Designing a minibinder for a phosphohydrolase-associated domain-containing protein

A phenylalanine set among arginines marks this largely helical site on a phosphohydrolase-associated domain-containing protein from Pseudomonadota. An 80-residue minibinder meets it with its second and third helices. All structures and binding changes here are computed predictions, not measurements.

Target: MVLAAAEPGGVAQRFLDGGQPSLEAQLTNLADAIAYNAHDIDDGVRSGLLTLEQLDELPLVRQHRDAALAEYPALAGQPGRRLLFETIRRMLSAQVHDVIDATGAALAQAAPVDADAVRRLPRLVGFSPAMHADSTALKRWLFRALYRHPQVNATTDVAKRVVRELFAAYVAAPQEMPADFAQRPDRHRAVADYVAGMTDRFASREHRRLTGHDAFADLARTLPSADQATLEF

Starting binder: MSERFERFFSYAPDSGDAVHRELRRLLLRLFQTAYEQLKKLAPGDPEMEEEVEEWMKEMEEKFEEFMEIVEELAEKAEES

Computed backbone of the complex, before any changes:
Amino acid sequence: MVLAAAEPGGVAQRFLDGGQPSLEAQLTNLADAIAYNAHDIDDGVRSGLLTLEQLDELPLVRQHRDAALAEYPALAGQPGRRLLFETIRRMLSAQVHDVIDATGAALAQAAPVDADAVRRLPRLVGFSPAMHADSTALKRWLFRALYRHPQVNATTDVAKRVVRELFAAYVAAPQEMPADFAQRPDRHRAVADYVAGMTDRFASREHRRLTGHDAFADLARTLPSADQATLEF
Amino acid sequence: MSERFERFFSYAPDSGDAVHRELRRLLLRLFQTAYEQLKKLAPGDPEMEEEVEEWMKEMEEKFEEFMEIVEELAEKAEES
């Protein structure tokens, strides 16, 4: 993502068909919007990185939190896991219903005669304009809150430092790589390829071996098991 | 994935309409994604687990209503 989700993967998916995404890509974008927003809220709240109340400025969350409290007023005094579940359940229902209704309306208006006509329809499967705006605002807010969170930024900064230091160490001592990398004529490219192929665990061990520091151990002590850095990358 | 989801998604109507099959496949994948996220929130709480199943029943009903609309539109297109 992650290299596959890097510029070519993410941007290419949006422009695969000359400006309009394919029907499969339209669904993938919707599934991602629905699932990742709910996932990020759940993980952020459970991990203590954010509170459900911080999301009150976002209509999609506030509307459904208020609906949950209207149905279960006792949750106002105990807003923990149950209120989070009820809010997300209602959000998922509303988003799925919205996609179904908007897609149905688009189909009725376009009246396509075959599969090729369907493939040519712009944005056939999608949210209504209002839901699209609300979902986009939520996604942008979550990105800012979770991606720019100090704990997430510290993880990113440490990872960048580890990669930089590994690169420098292998450039200075190519024999520390396996022979099939160490013998390549373009040293910098060989080091880049070798480091890029590492798992995080292997990179941490090699970094410790080559530098004497355990940067990821320090990070683990400060990071509350946030998967957000992986999802946001 | 629950046993209910597997049965729901394994059912494929015998249809020659490529539009119907494609929309059915795509929307079922959307429902599966949402169901899996919701189910992830409920483990260890029987009341929440029951609400996930009620959610799935609601979605199945809404999906069938939608597919009836798709079938009606396909019939009108063939008559034209």

Each variant edits the template, meaning the best binder so far.

Problem: What does L38I+L41V+F66L do?

Solution: The predicted effect is negative. In the template, binder L38 and L41 rest against target F85 and its neighbours, while binder F66 covers target I100 and L107. The edits stay hydrophobic, so shape may matter, but the variant cannot be placed reliably.

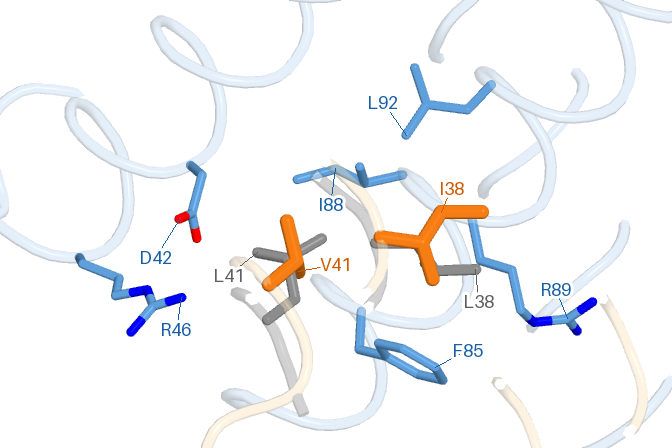
L41V+L38I near target F85, I88 and L92, with old side chains gray, new ones orange and target residues blue. Dashes in these pictures mark polar contacts in a single prediction; some don't hold up in repeat predictions, and the text doesn't count them.

Problem: How does L38P+K40A fare?

Solution: It is predicted to be very damaging, and its placement is uncertain. Binder K40 only grazes target H39, whereas binder L38 contacts target F85, R89 and L92. Proline may disrupt both that packing and helix 2.

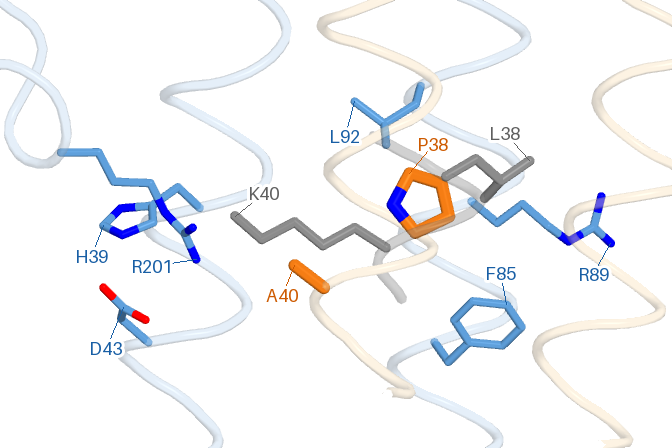
L38P+K40A near target H39, F85 and L92.

Problem: What about L23K+V52D?

Solution: The variant is far inferior by the score, with no dependable pose. Binder L23 and V52 normally meet target L107 and F85 respectively, hydrophobic partners that probably suit charges poorly.

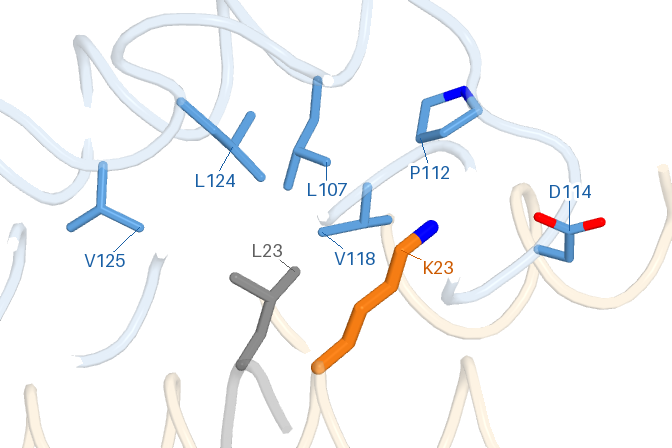
L23K, overlaid on the earlier pose, near target L107 and V118.

Problem: What follows from R29Q+L30R+F66V?

Solution: The predicted effect is strongly negative. Binder R29 skims target T28, but binder L30 nestles among target L27, A31, I34 and V99. Arginine there may bury a charge, while valine shrinks the side chain facing target I100. Without a trustworthy pose, neither cause is established.

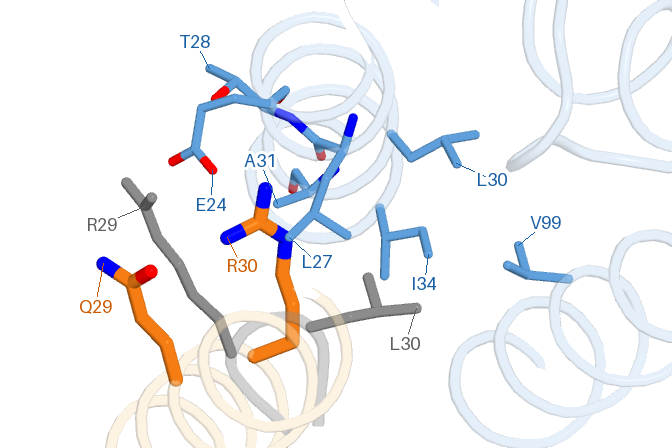
L30R+R29Q, overlaid on the earlier pose, near target L27, T28 and A31.

Problem: How does V19T+L23E compare?

Solution: It is inferior by the score and finds no clear placement. Both helix 2 edits add polarity, perhaps spoiling hydrophobic contacts with target V118 and L107.

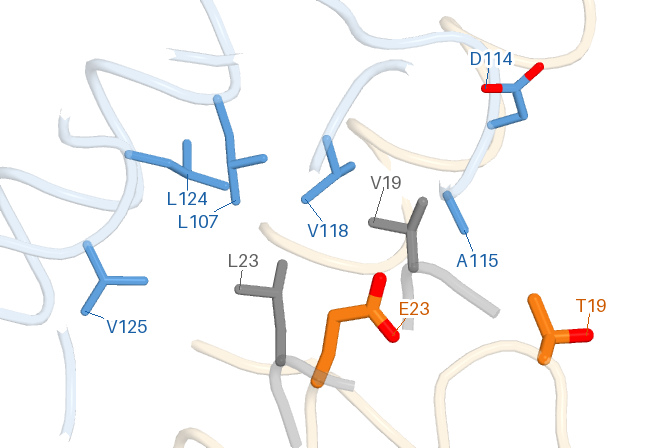
L23E+V19T, overlaid on the earlier pose, near target L107 and V118.

Problem: What does L41Q+W55F do?

Solution: The predicted effect is strongly positive, and this becomes the template. Binder Q41 keeps leucine's contacts and adds a hydrogen bond to target D42. On helix 3, binder F55 lies against target L92 and S93, giving up tryptophan's contact with target R89, and binder E58 takes over hydrogen bonding to target S93. Either edit could drive the gain.

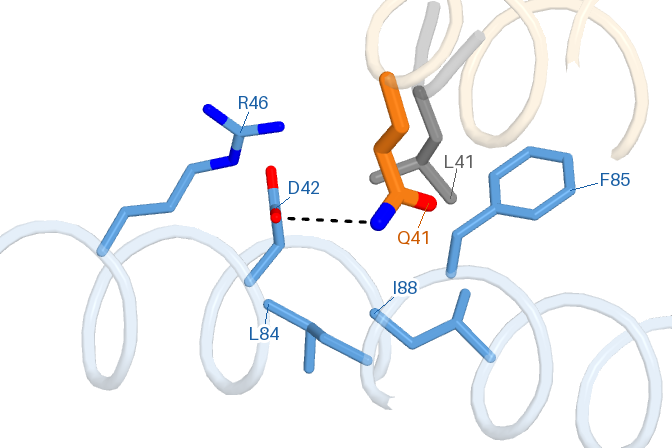
L41Q near target D42, F85 and I88.

Problem: And V19D+V52A+K76R?

Solution: It is predicted to be very damaging. Alanine at binder 52 scarcely reaches target F85, and positions 19 and 76 make no lasting contact. The binder shifts and loses packing against target L23, L27 and L107, which a new salt bridge to target D43 apparently cannot offset.

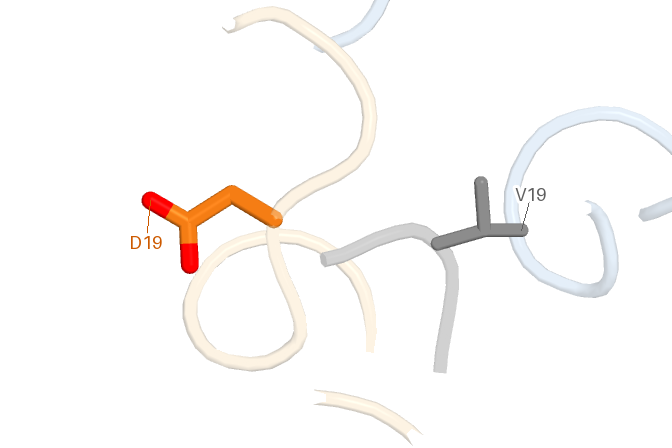
V19D, with the old binder overlaid on the new pose.

Problem: How does E22Q+Q37E+F63L fare?

Solution: It is superior by the score and becomes the template. Binder Q22 brushes target L23, binder E37 keeps target H39 but loses A38, and binder 63 stays off the interface. Binder A42 gains contact with target F85. Removing a negative charge near target E24 may help, though no edit is isolated.

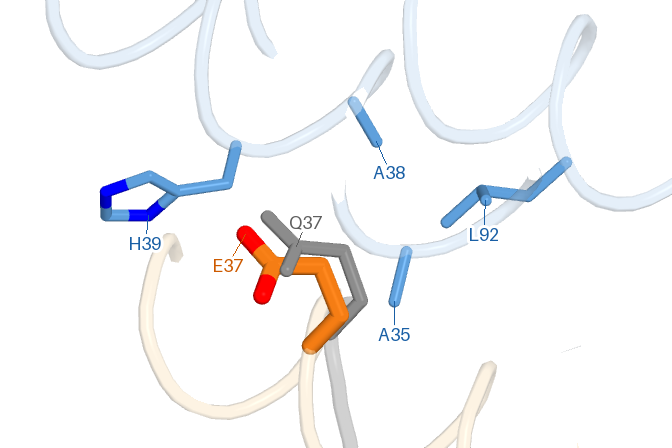
Q37E near target A35, A38 and H39.

Problem: What comes of L38V+K40L+F55L?

Solution: The predicted effect is strongly negative. Binder V38 keeps the same partners, but binder L40 leaves target H39 and binder L55 loses target L92. The pose moves, dropping hydrogen bonds to target R81 and S93. Smaller side chains may underfill this patch.

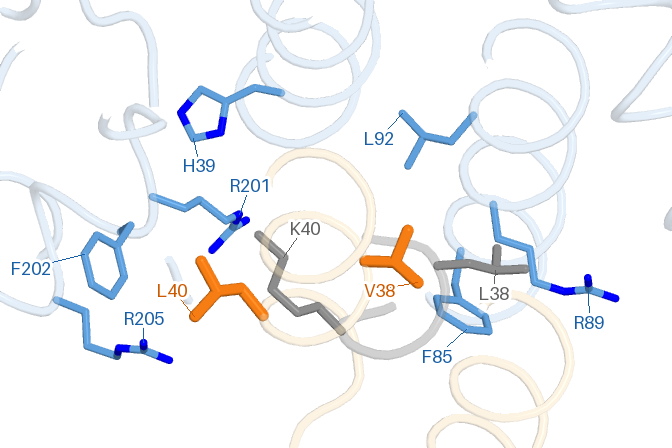
L38V+K40L near target H39, F85 and L92.

Problem: What about E51I+F55L?

Solution: This pair is predicted to be damaging. Isoleucine at binder 51 still touches target F85 but forfeits salt bridges to target R82 and R89. Binder L55 again loses target L92, so both edits may contribute.

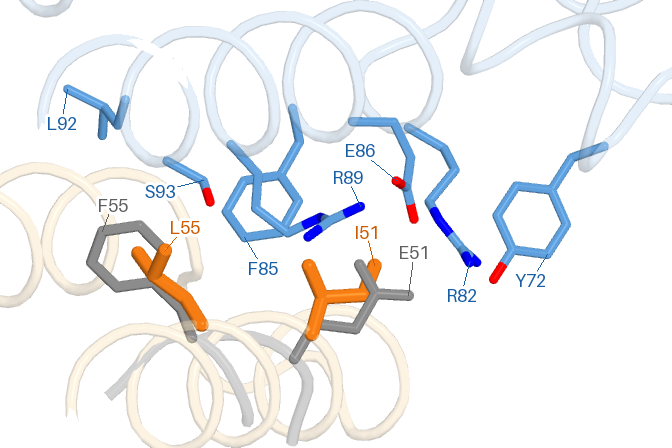
E51I+F55L near target R82, F85, R89 and L92.

Problem: How does F8A+D14T+L38F compare?

Solution: It is far inferior by the score. Binder F38 retains leucine's partners, but the binder moves and its P43 loses a backbone hydrogen bond to target R81. The ring may be too bulky, or the other edits, which lack steady target contacts, may unsettle the fold.

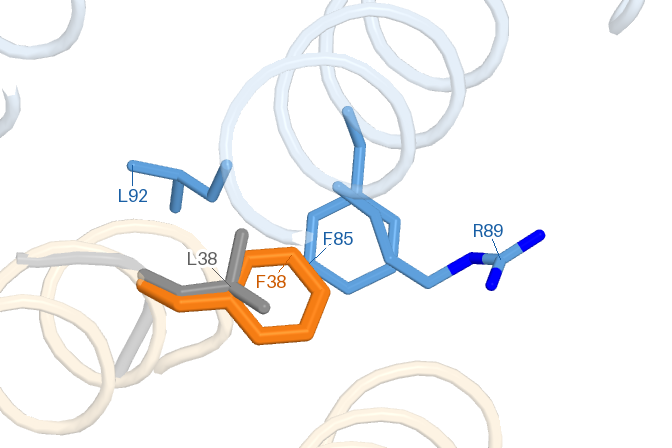
L38F near target F85, R89 and L92.

Problem: What does Q22V+A34K do?

Solution: The predicted effect is strongly negative, leaving no reliable pose. In the template, binder Q22 lightly touches target L23, and binder A34 sits just against target L92 and V96. A long, charged lysine probably fits that hydrophobic space badly.

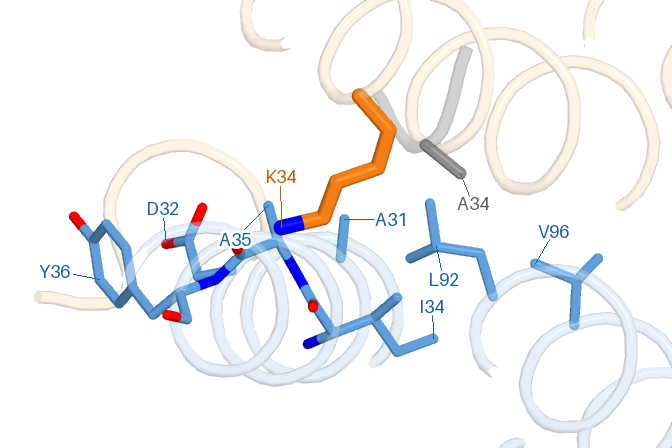
A34K, overlaid on the earlier pose, near target A35, L92 and V96.

Problem: And Q22S+E37Y?

Solution: It is predicted to be very damaging. Binder S22 leaves the target, while binder Y37 trades target H39 for A38, D42, I88 and L92, hydrogen bonding to D42. Binder Q41 gains other contacts but stops packing against target D42 and I88, suggesting that tyrosine displaces it.

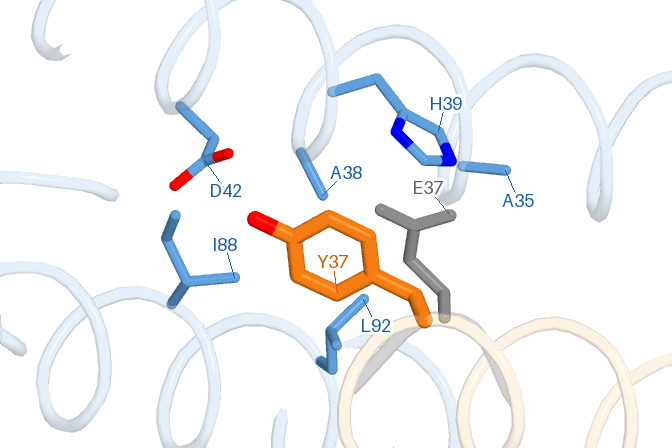
E37Y near target H39, D42 and I88.

Problem: What follows from F8L+F55W+M59L?

Solution: The edits are predicted to be tolerated, with little change, and the template stays. Binder W55 loses target L92 but hydrogen bonds to S93, binder L59 swaps target S93 for H97, and binder 8 remains out of contact. Gains and losses may cancel in the shifted pose.

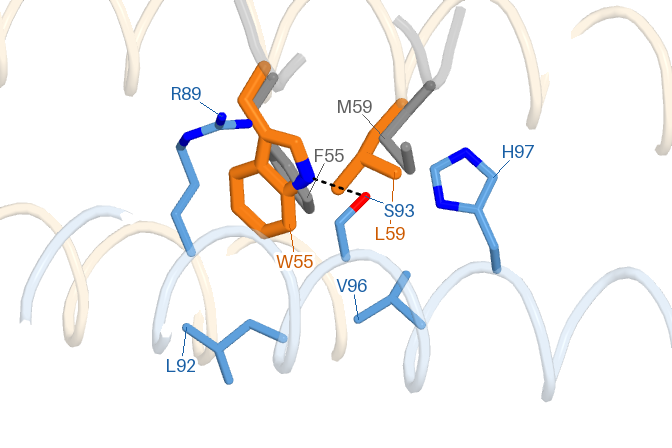
F55W+M59L near target L92, S93 and H97.

Problem: How does D45S+F66M fare?

Solution: The predicted effect is negative. The binder's loop loses a glancing contact between its D45 and target R81 and R82. Methionine at binder 66 keeps target I100 and T103 but misses G104, where a flat ring may lie better.

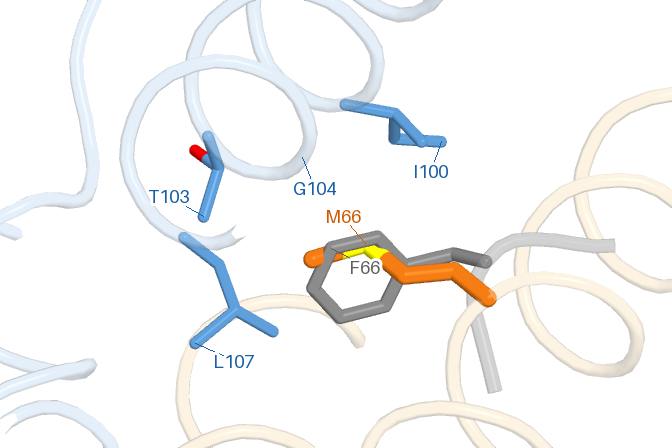
F66M near target I100, T103 and G104.

Problem: What about Y11S+E47R?

Solution: The predicted effect is about neutral, so neither edit is kept. Binder S11 grazes target R119. Binder R47 replaces a salt bridge to target R82 with packing between like charges, suggesting that this bridge is dispensable.

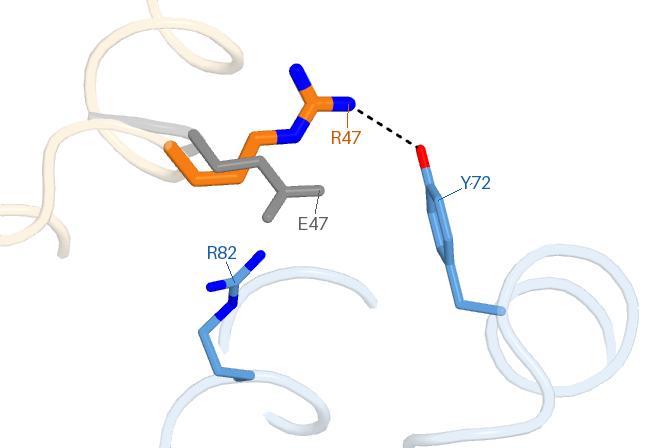
E47R near target Y72 and R82.

Problem: What does L26G+F31L do?

Solution: It is predicted to be advantageous and becomes the template. Binder G26 gives up most packing against target L23, E24 and L27, while binder L31 loses target I100 and only skims V96. Those losses do not explain the gain. The smaller residues may let helix 2 resettle, since binder R25 and L27 now lie against target E24 and L27 respectively.

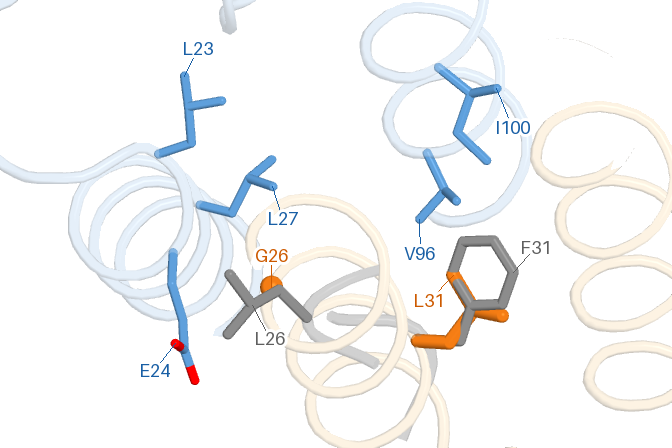
L26G+F31L near target E24, L27 and V96.

The best design carries E22Q+L26G+F31L+Q37E+L41Q+W55F+F63L and is far superior to the start by the score.

Final binder: MSERFERFFSYAPDSGDAVHRQLRRGLLRLLQTAYEELKKQAPGDPEMEEEVEEFMKEMEEKLEEFMEIVEELAEKAEES

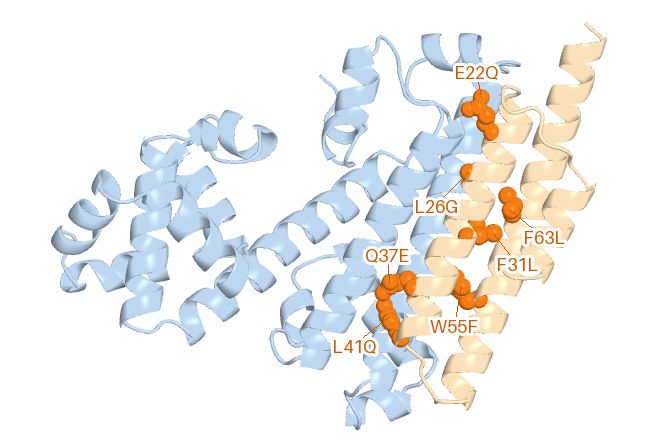
The final complex, with the target pale blue, the binder pale orange and side chains that differ from the start as orange spheres.

The predictions favor a hydrophobic interface with polar partners at its edges. Binder L38, M48 and V52 surround target F85, binder L30 meets target A31 and V99, and binder F66 covers target I100 and G104. An aromatic ring appears to suit binder 55. Among polar residues, the favored designs have glutamine at binder 41 beside target D42, glutamate at 37 beside target H39, and glutamate at 51 bridging target R82 and R89. Smaller side chains at binder 26 and 31 are favored as a pair.

Because the edits come in groups, lessons about single positions remain inferences. With that caution, the predictions disfavor charges at binder 23, 30, 34 and 52, replacing leucine at 38, tyrosine at 37, and removing the rings at 55 and 66.